A minibinder against YeaP, one mutant at a time

The binder covered an exposed β-strand on the target, along with the hydrophobic faces of the helices around it. The target was the probable diguanylate cyclase YeaP from an uncultured Dorea species, possibly just one domain of it. All structures and binding effects described here were computed, and none was observed experimentally.

Target sequence: MPNYPDSIQDLEPLSGLYIRKRFLNEVRTFLDQKHPQGWCIVAIDIENFKLFNDWYGQDSGDYLLLEIAAYLRNLHQEDNYITGHFSADDFFICMPDDSHKLRHIYATIYHYIDKLEQDDSFFHPSASIRLKTNL

Starting binder, 79 residues: EEEEEEEELSLRDIIKGIFNVFVLSLKDPDRDVPPSVYEAKEENGELVEEELEEEDIEDLDDDVKEFVEEAIEVLKELL

This is the structural model for those sequences.
């Protein structure tokens, strides 16, 4: 049987994060090492991602996913959290169940959102669709 | 972006409105109870977590409910 280290086939093609099967195997390996309790699964979903793409274009949608993915790879590399990208808009993290660490993740994500709003070159006016209150 | 019609949403508001974050506990010492599910939201720069009961999950929009049920299945596969 071939040896499959951290190969590309275990990675989501766009984001480079673990696919579902690899994510679960990594978490199971972690849990088999009898790590202390106090860990959680954080599940992140982007609701209405198709509508976002329709309004801002698919390049903007891919950029949003890549920014989230880059942050999650940093969590894996720097803090040893296990991170995954299961589908187009679903992300998972195995991390300590710690509200201060969760707050840091939220603060960092919203910091990236603020930077996206400041970068006019990122959101091209390729679809000049004005949002309406009846959405 | 112009402010002539104050009904336009900023990109930040759109992105904030589309993130659904759920936290599910692993390896709770009282594991004879179902895992707890929390919805986490940012409000006024602070993380706010609200526990979801089964009836709260049933009231979610279908796509979000399906996602929460998948997240619960992920947790169950690990336990």
């Amino acid at each position: 049987m071939p040896n499959y280290p951290d190969s590309i086939q275990d990675l989501e093609p766009l984001s480079g994060l673990y696919i579902r099967k690899r994510f679960l195997n990594e978490v199971r390996t972690f849990l088999d090492q009898k790590h202390p309790q106090g860990w959680c699964i954080v599940a992140i979903d982007i609701e209405n991602f198709k509508l976002f793409n329709d309004w801002y274009g698919q390049d903007s949608g891919d950029y949003l996913l890549l920014e989230i993915a880059a942050y999650l790879r940093n969590l894996h590399q720097e803090d040893n959290y296990i991170t995954g990208h299961f589908s187009a808009d679903d992300f998972f993290i195995c991390m300590p169940d710690d509200s201060h660490k969760l707050r840091h993740i939220y603060a960092t994500i919203y910091h990236y959102i603020d930077k996206l709003e400041q970068d006019d070159s990122f959101f091209h006016p390729s679809a000049s669709i004005r949002l309406k209150t009846n959405l | 972006e112009e402010e002539e019609e104050e009904e336009e949403l900023s990109l930040r508001d759109i992105i904030k409105g589309i993130f659904n974050v759920f936290v599910l506990s692993l390896k709770d010492p009282d594991r004879d109870v179902p895992p707890s599910v929390y919805e986490a939201k940012e409000e006024n720069g602070e993380l706010v977590e609200e526990e979801l009961e089964e009836e709260d999950i049933e009231d979610l929009d279908d796509d979000v409910k399906e996602f929460v049920e998948e997240a619960i299945e992920v947790l169950k596969e690990l336990l």

The binder's first strand, residues 19 to 25, paired with the target's strand around Ile41 to Asp45. Its first helix lay against target Phe52, Tyr56 and Ile113, its other two strands faced target Tyr106, and its C-terminal helix covered target Phe92. Every swap was made in the binder, and each mutant was compared with the baseline, the best design up to that point.

Glu42Met+Glu49Asp left predicted affinity about unchanged. Glu42 had only grazed target Tyr110, whereas Met42 lay against both that ring and Tyr106. Asp49 lost a faint contact with target Leu102, and binder Arg12 lost its salt bridge to target Asp114. Gains and losses may have cancelled, and the baseline stayed.

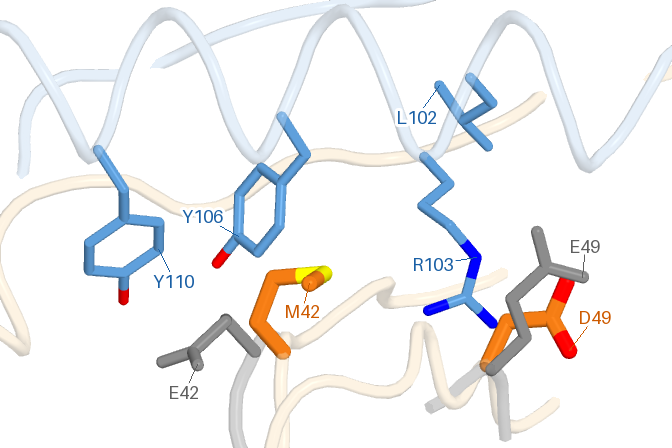
Glu42Met+Glu49Asp near target Leu102, Arg103, Tyr106 and Tyr110, with old side chains gray, new ones orange and target residues blue. Here and below, any dashes link polar atoms that lie close in one sampled model; the text counts only contacts that most of the models share.

The predicted outcome of Val21Pro+Glu46Lys was a loss of binding. Pro21 kept valine's contact with target Tyr106 but not with Ile44, and the binder shifted. Binder position 46 had no stable contact either way. Proline lacks a backbone NH and may have distorted the pairing strand.

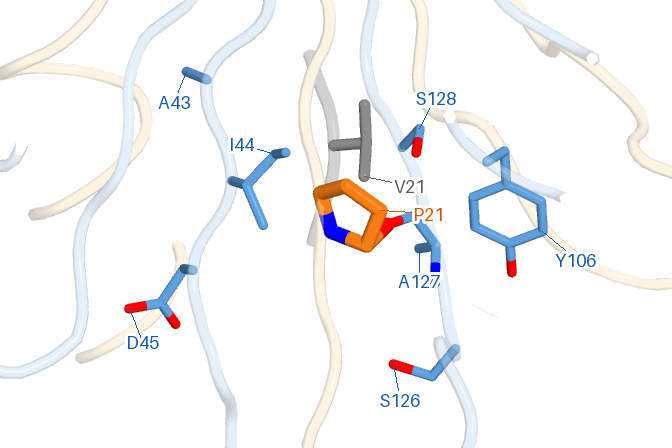
Val21Pro beside target Ala43, Ile44, Asp45 and Tyr106.

When Glu42Arg+Phe67Tyr was introduced, the modelled complex was weaker. Arg42 formed a salt bridge with target Asp114, while binder Arg12 lost its own. Tyr67 hydrogen-bonded to the backbone of target Ile44 but gave up phenylalanine's contact with Phe92. New polar bonds do not necessarily repay what they displace.

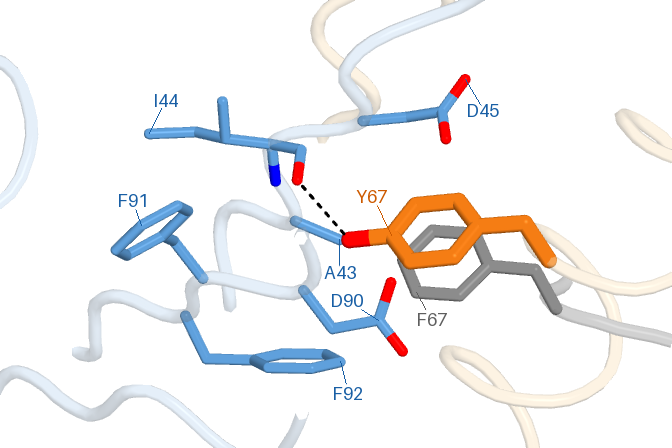
Phe67Tyr among target Ala43, Ile44, Asp45, Asp90 and Phe92.

With Arg12Tyr+Phe22His, the binder was expected to bind less avidly. Tyr12 rested on target Glu117, without arginine's salt bridge to Asp114. His22 lost the backbone hydrogen bonding to target Ala43, and the binder moved. Either loss could have loosened its hold.

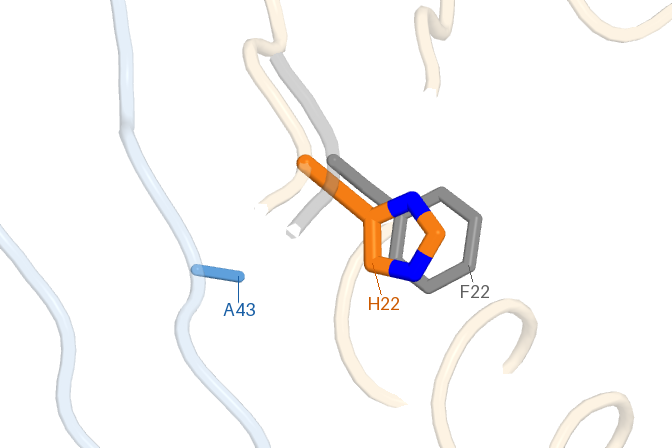
Phe22His next to target Ala43.

The Ile18Lys+Glu70Lys mutant was predicted to be better able to bind. Glu70 had sat close to target Asp90, acid against acid, and Lys70 turned that repulsion into a salt bridge. Lys18 kept the backbone pairing with target Glu47 but shed isoleucine's packing. The charge reversal was an appealing explanation, though it was not tested alone. Both swaps entered the baseline.

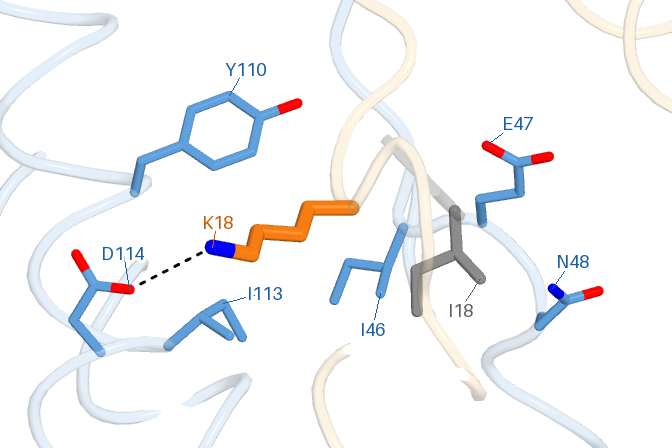
Ile18Lys near target Ile46, Glu47, Asn48 and Ile113.

Ile14Phe+Leu24Ala lowered predicted affinity. Phe14 added target Phe52 to the contacts isoleucine had made with Leu51, Trp55 and Tyr56. Ala24 kept its backbone pairing with target Ile41 but no longer packed against it. Shortening that side chain may have cost more than the new ring supplied.

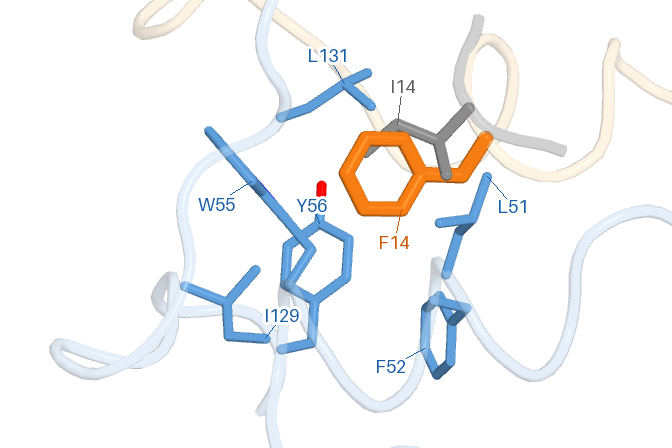
Ile14Phe among target Leu51, Phe52, Trp55 and Tyr56.

For Phe22Leu+Leu26Ala, the computed outcome was a loss. Leu22 preserved the backbone bonding to target Ala43. Leu26 had reached target Leu31, Pro36 and Trp39, but Ala26 touched only the tryptophan, probably leaving this hydrophobic patch underfilled.

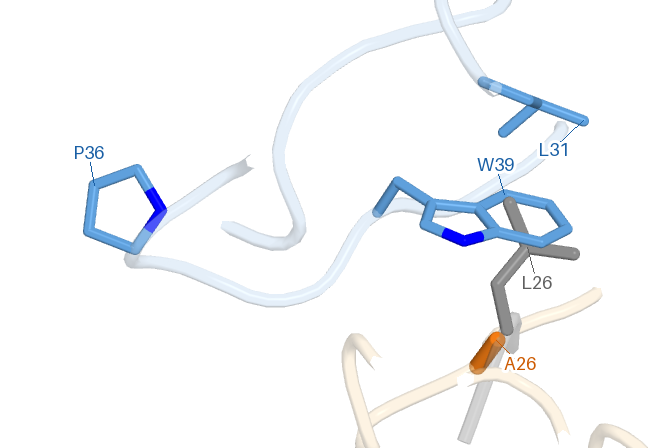
Leu26Ala facing target Leu31, Pro36 and Trp39.

When Ala40Glu was introduced, the predicted complex was weaker. Alanine had just brushed target Tyr106. Glu40 packed against it, but binder Glu42 lost its own contact with the ring. Crowding two acids there may have been unfavorable.

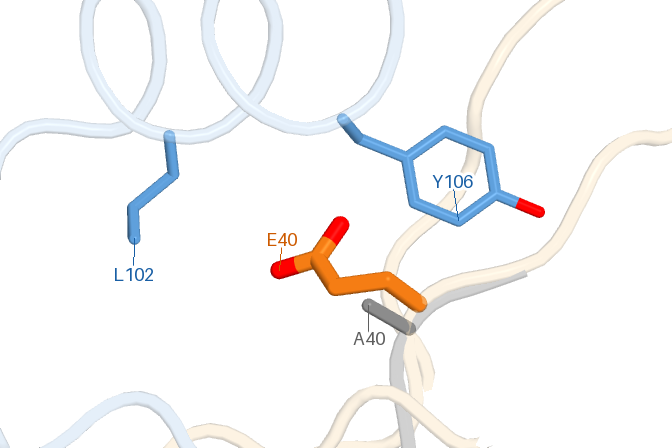
Ala40Glu beside target Leu102 and Tyr106.

With Glu6Pro+Glu42Asp, the binder was expected to bind far less avidly. Pro6 lost a marginal contact with target Arg130, and the shorter Asp42 no longer reached target Tyr106. Binder Glu49 also left target Leu102. These modest changes did not fully explain so large a drop.

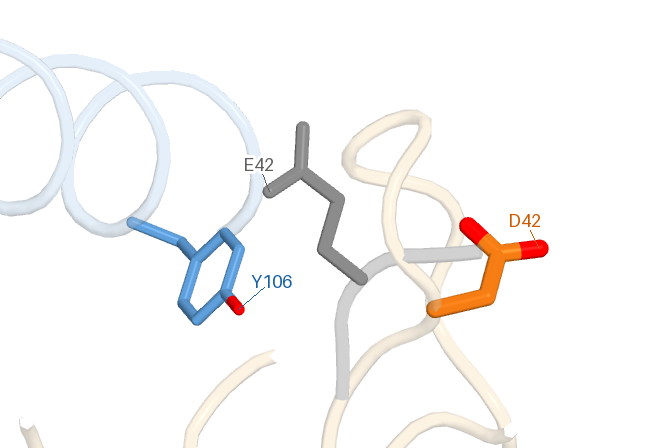
Glu42Asp near target Tyr106.

The Leu24Phe mutant was predicted to be better able to engage the target. Like leucine, Phe24 paired with target Ile41 through its backbone and packed against it. Binder Leu26 and Leu75 now reached Ile41 too, suggesting that the larger ring consolidated a hydrophobic cluster. This single swap joined the baseline.

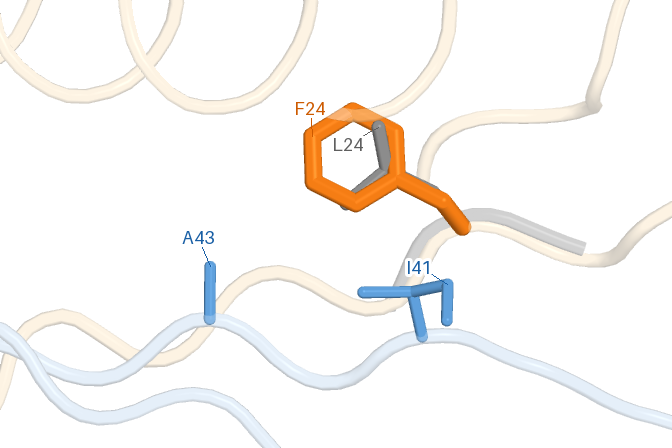
Leu24Phe against target Ile41 and Ala43.

Ile15His+Phe67Trp sharply lowered predicted affinity. Ile15 had nestled against target Ile46 and Phe52, whereas the more polar His15 merely skimmed Glu117. Trp67 kept phenylalanine's contacts and added a hydrogen bond to target Asp90. Binder Phe19 also lost target Ile46 and Ile68, so disrupted hydrophobic packing was a plausible cause.

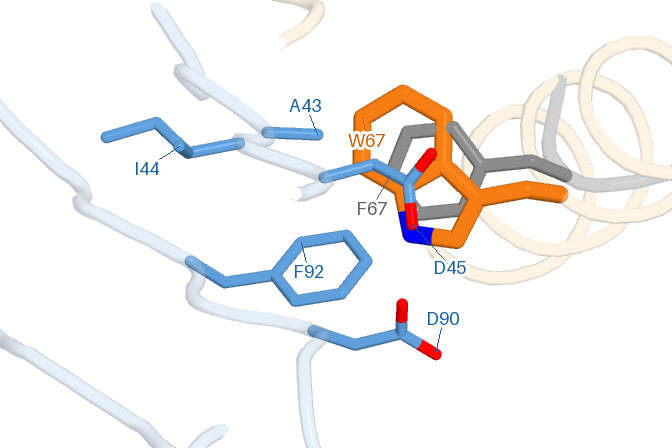
Phe67Trp among target Ala43, Ile44, Asp45, Asp90 and Phe92.

The modelled outcome of Phe22Leu+Glu46Ile was a large loss. Leu22 again kept the backbone bonding to target Ala43, and Ile46 lost only a slight touch on target Arg103. Yet the binder shifted, and its Ile15 and Phe19 lost packing. The local contacts did not explain this, though Phe22 may have supported the binder's own fold.

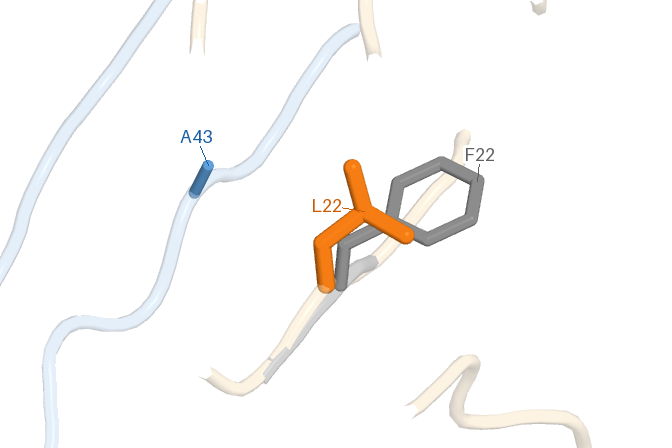
Phe22Leu next to target Ala43.

When Val33Glu+Lys41Met was introduced, the predicted complex was essentially no different. Binder position 33 stayed clear of the target, and Met41 grazed target Tyr106 just as lysine had. Such peripheral positions seemed tolerant, and the baseline stayed.

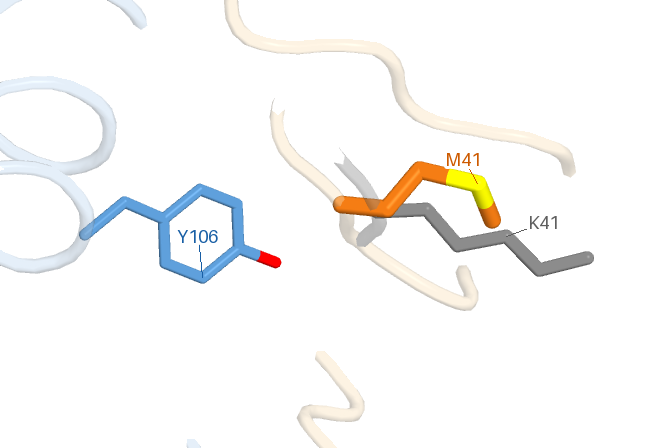
Lys41Met near target Tyr106.

With Phe67Asn+Leu75Gly, the binder was expected to bind much less avidly. Phe67 had spanned target Ala43, Ile44, Asp45 and Asp90, while Asn67 reached only Asp45, adding a hydrogen bond. Gly75 all but lost leucine's contact with target Ile41. Both swaps removed hydrophobic bulk, and glycine may also have destabilized the binder's helix.

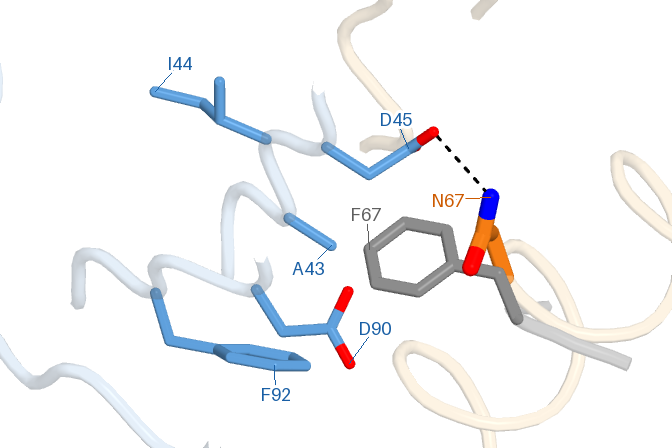
Phe67Asn facing target Ala43, Ile44, Asp45, Asp90 and Phe92.

The Asn20Ala mutant was predicted to be far less able to bind. Asn20 had held target Asp45 through both backbone and side chain. Alanine kept only the backbone bonding, the binder shifted, and packing was lost at its Ile15, Phe19 and Leu26. The amide probably helped hold the strand in place.

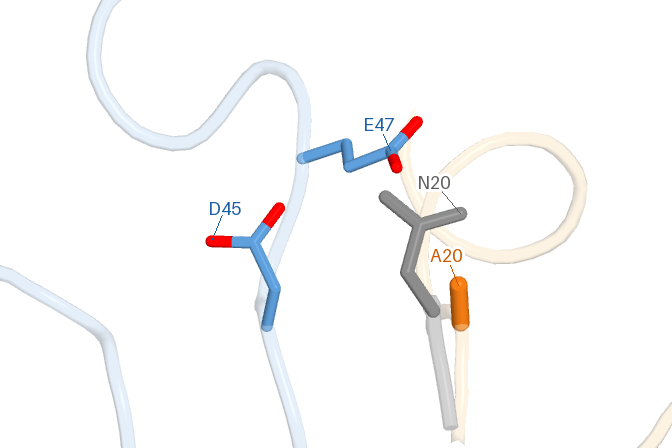
Asn20Ala beside target Asp45 and Glu47.

Lys18Pro+Pro29Leu reduced predicted affinity. Pro18 kept the backbone link to target Glu47 and packed against Tyr110 and Ile113 instead. Leu29 lost proline's contact with target Pro36, and binder Ser25 lost its hydrogen bond to target Asp97. Moving prolines may have reshaped the loops at both ends of the pairing strand.

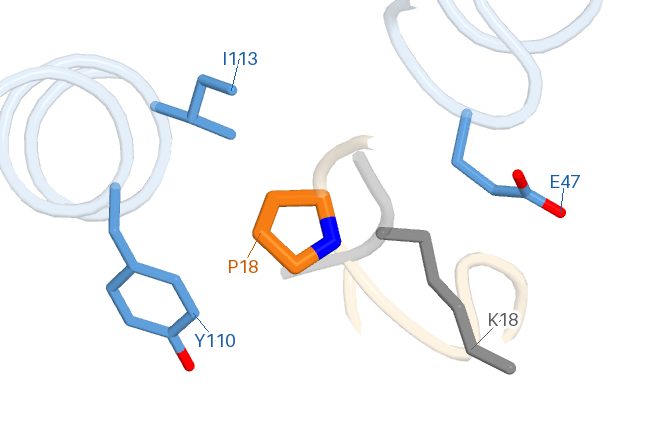
Lys18Pro near target Glu47, Tyr110 and Ile113.

The computed outcome of Leu26Ile was weaker binding. Ile26 kept the backbone pairing with target Trp39 but lost leucine's packing against Leu31, Pro36, Trp39 and Ile41. The two residues are isomers, so shape was the likely issue: isoleucine branches closer to the backbone.

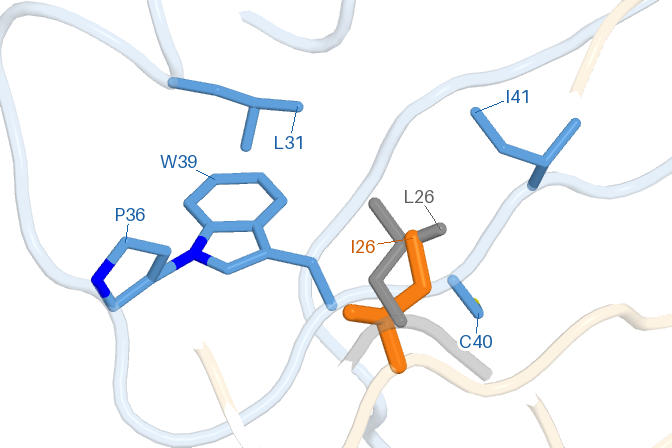
Leu26Ile among target Leu31, Pro36, Trp39, Cys40 and Ile41.

When Phe24Asn+Glu77Lys was introduced, the modelled complex was much weaker. Asn24 lost both packing and backbone pairing with target Ile41. Glu77 had formed a salt bridge with target Arg20, and Lys77 put a positive charge beside that arginine. Either change could have been costly.

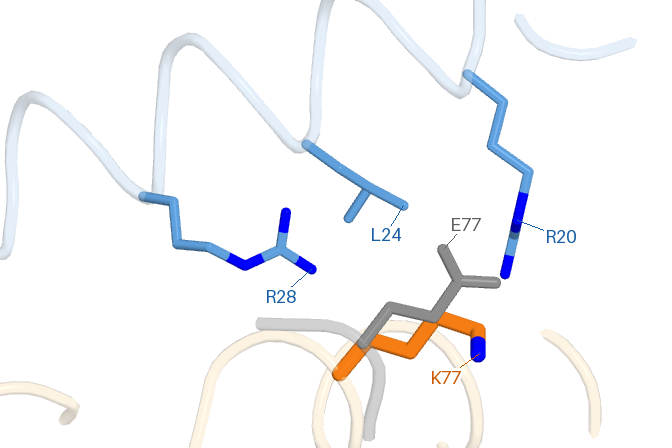
Glu77Lys near target Arg20, Leu24 and Arg28.

With Ser25Pro+Glu42Met, the binder was expected to bind more avidly. Pro25 gave up serine's hydrogen bond to target Asp97, but may have stiffened the end of the strand. Met42 lost a backbone hydrogen bond to target Tyr106, yet packed against Arg103 as well as that ring. Met42 had appeared earlier in a neutral pair, so it could not be credited alone. Both swaps were kept.

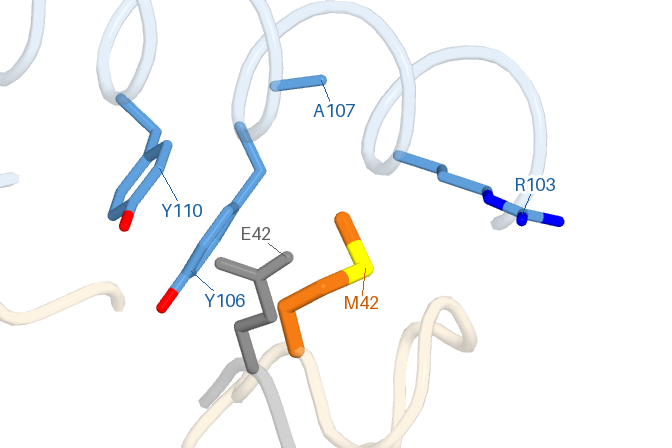
Glu42Met against target Arg103, Tyr106, Ala107 and Tyr110.

That mutant was the best overall, carrying Ile18Lys+Leu24Phe+Ser25Pro+Glu42Met+Glu70Lys. It was predicted to bind far better than the starting design, with a confidently modelled interface, although the Lys70 salt bridge was no longer evident.

Final binder: EEEEEEEELSLRDIIKGKFNVFVFPLKDPDRDVPPSVYEAKMENGELVEEELEEEDIEDLDDDVKEFVEKAIEVLKELL

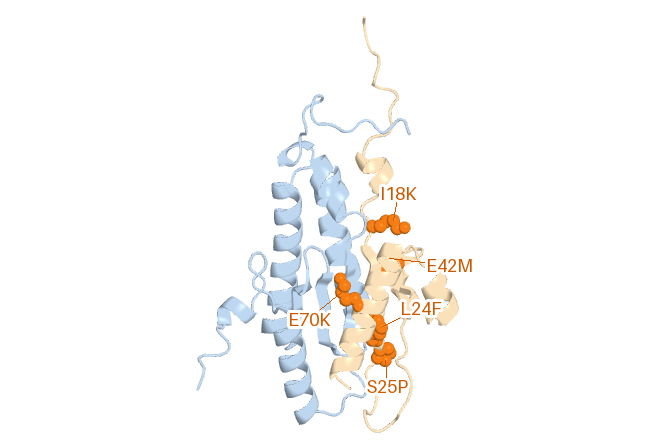
The whole final complex, with the target pale blue, the binder pale orange and side chains that differ from the start as orange spheres.

The predictions favored a binder built around backbone pairing, with its residues 18, 20, 22, 24 and 26 meeting target Glu47, Asp45, Ala43, Ile41 and Trp39. Single swaps gave the clearest guidance on side chains: asparagine at binder position 20 beside target Asp45, phenylalanine at 24 near target Ile41, leucine at 26 in the patch around target Trp39, and alanine over glutamate at 40.

Paired swaps more tentatively favored hydrophobic residues at binder positions 15, 21 and 75, phenylalanine at 22 and 67, and a long side chain such as methionine at 42 against target Tyr106. They also favored complementary charges, with lysine at binder position 70 near target Asp90 and glutamate at 77 by target Arg20. On these predictions, the things to avoid were proline in the middle of the pairing strand, small or polar replacements in the hydrophobic patches, and trading established packing for an isolated hydrogen bond.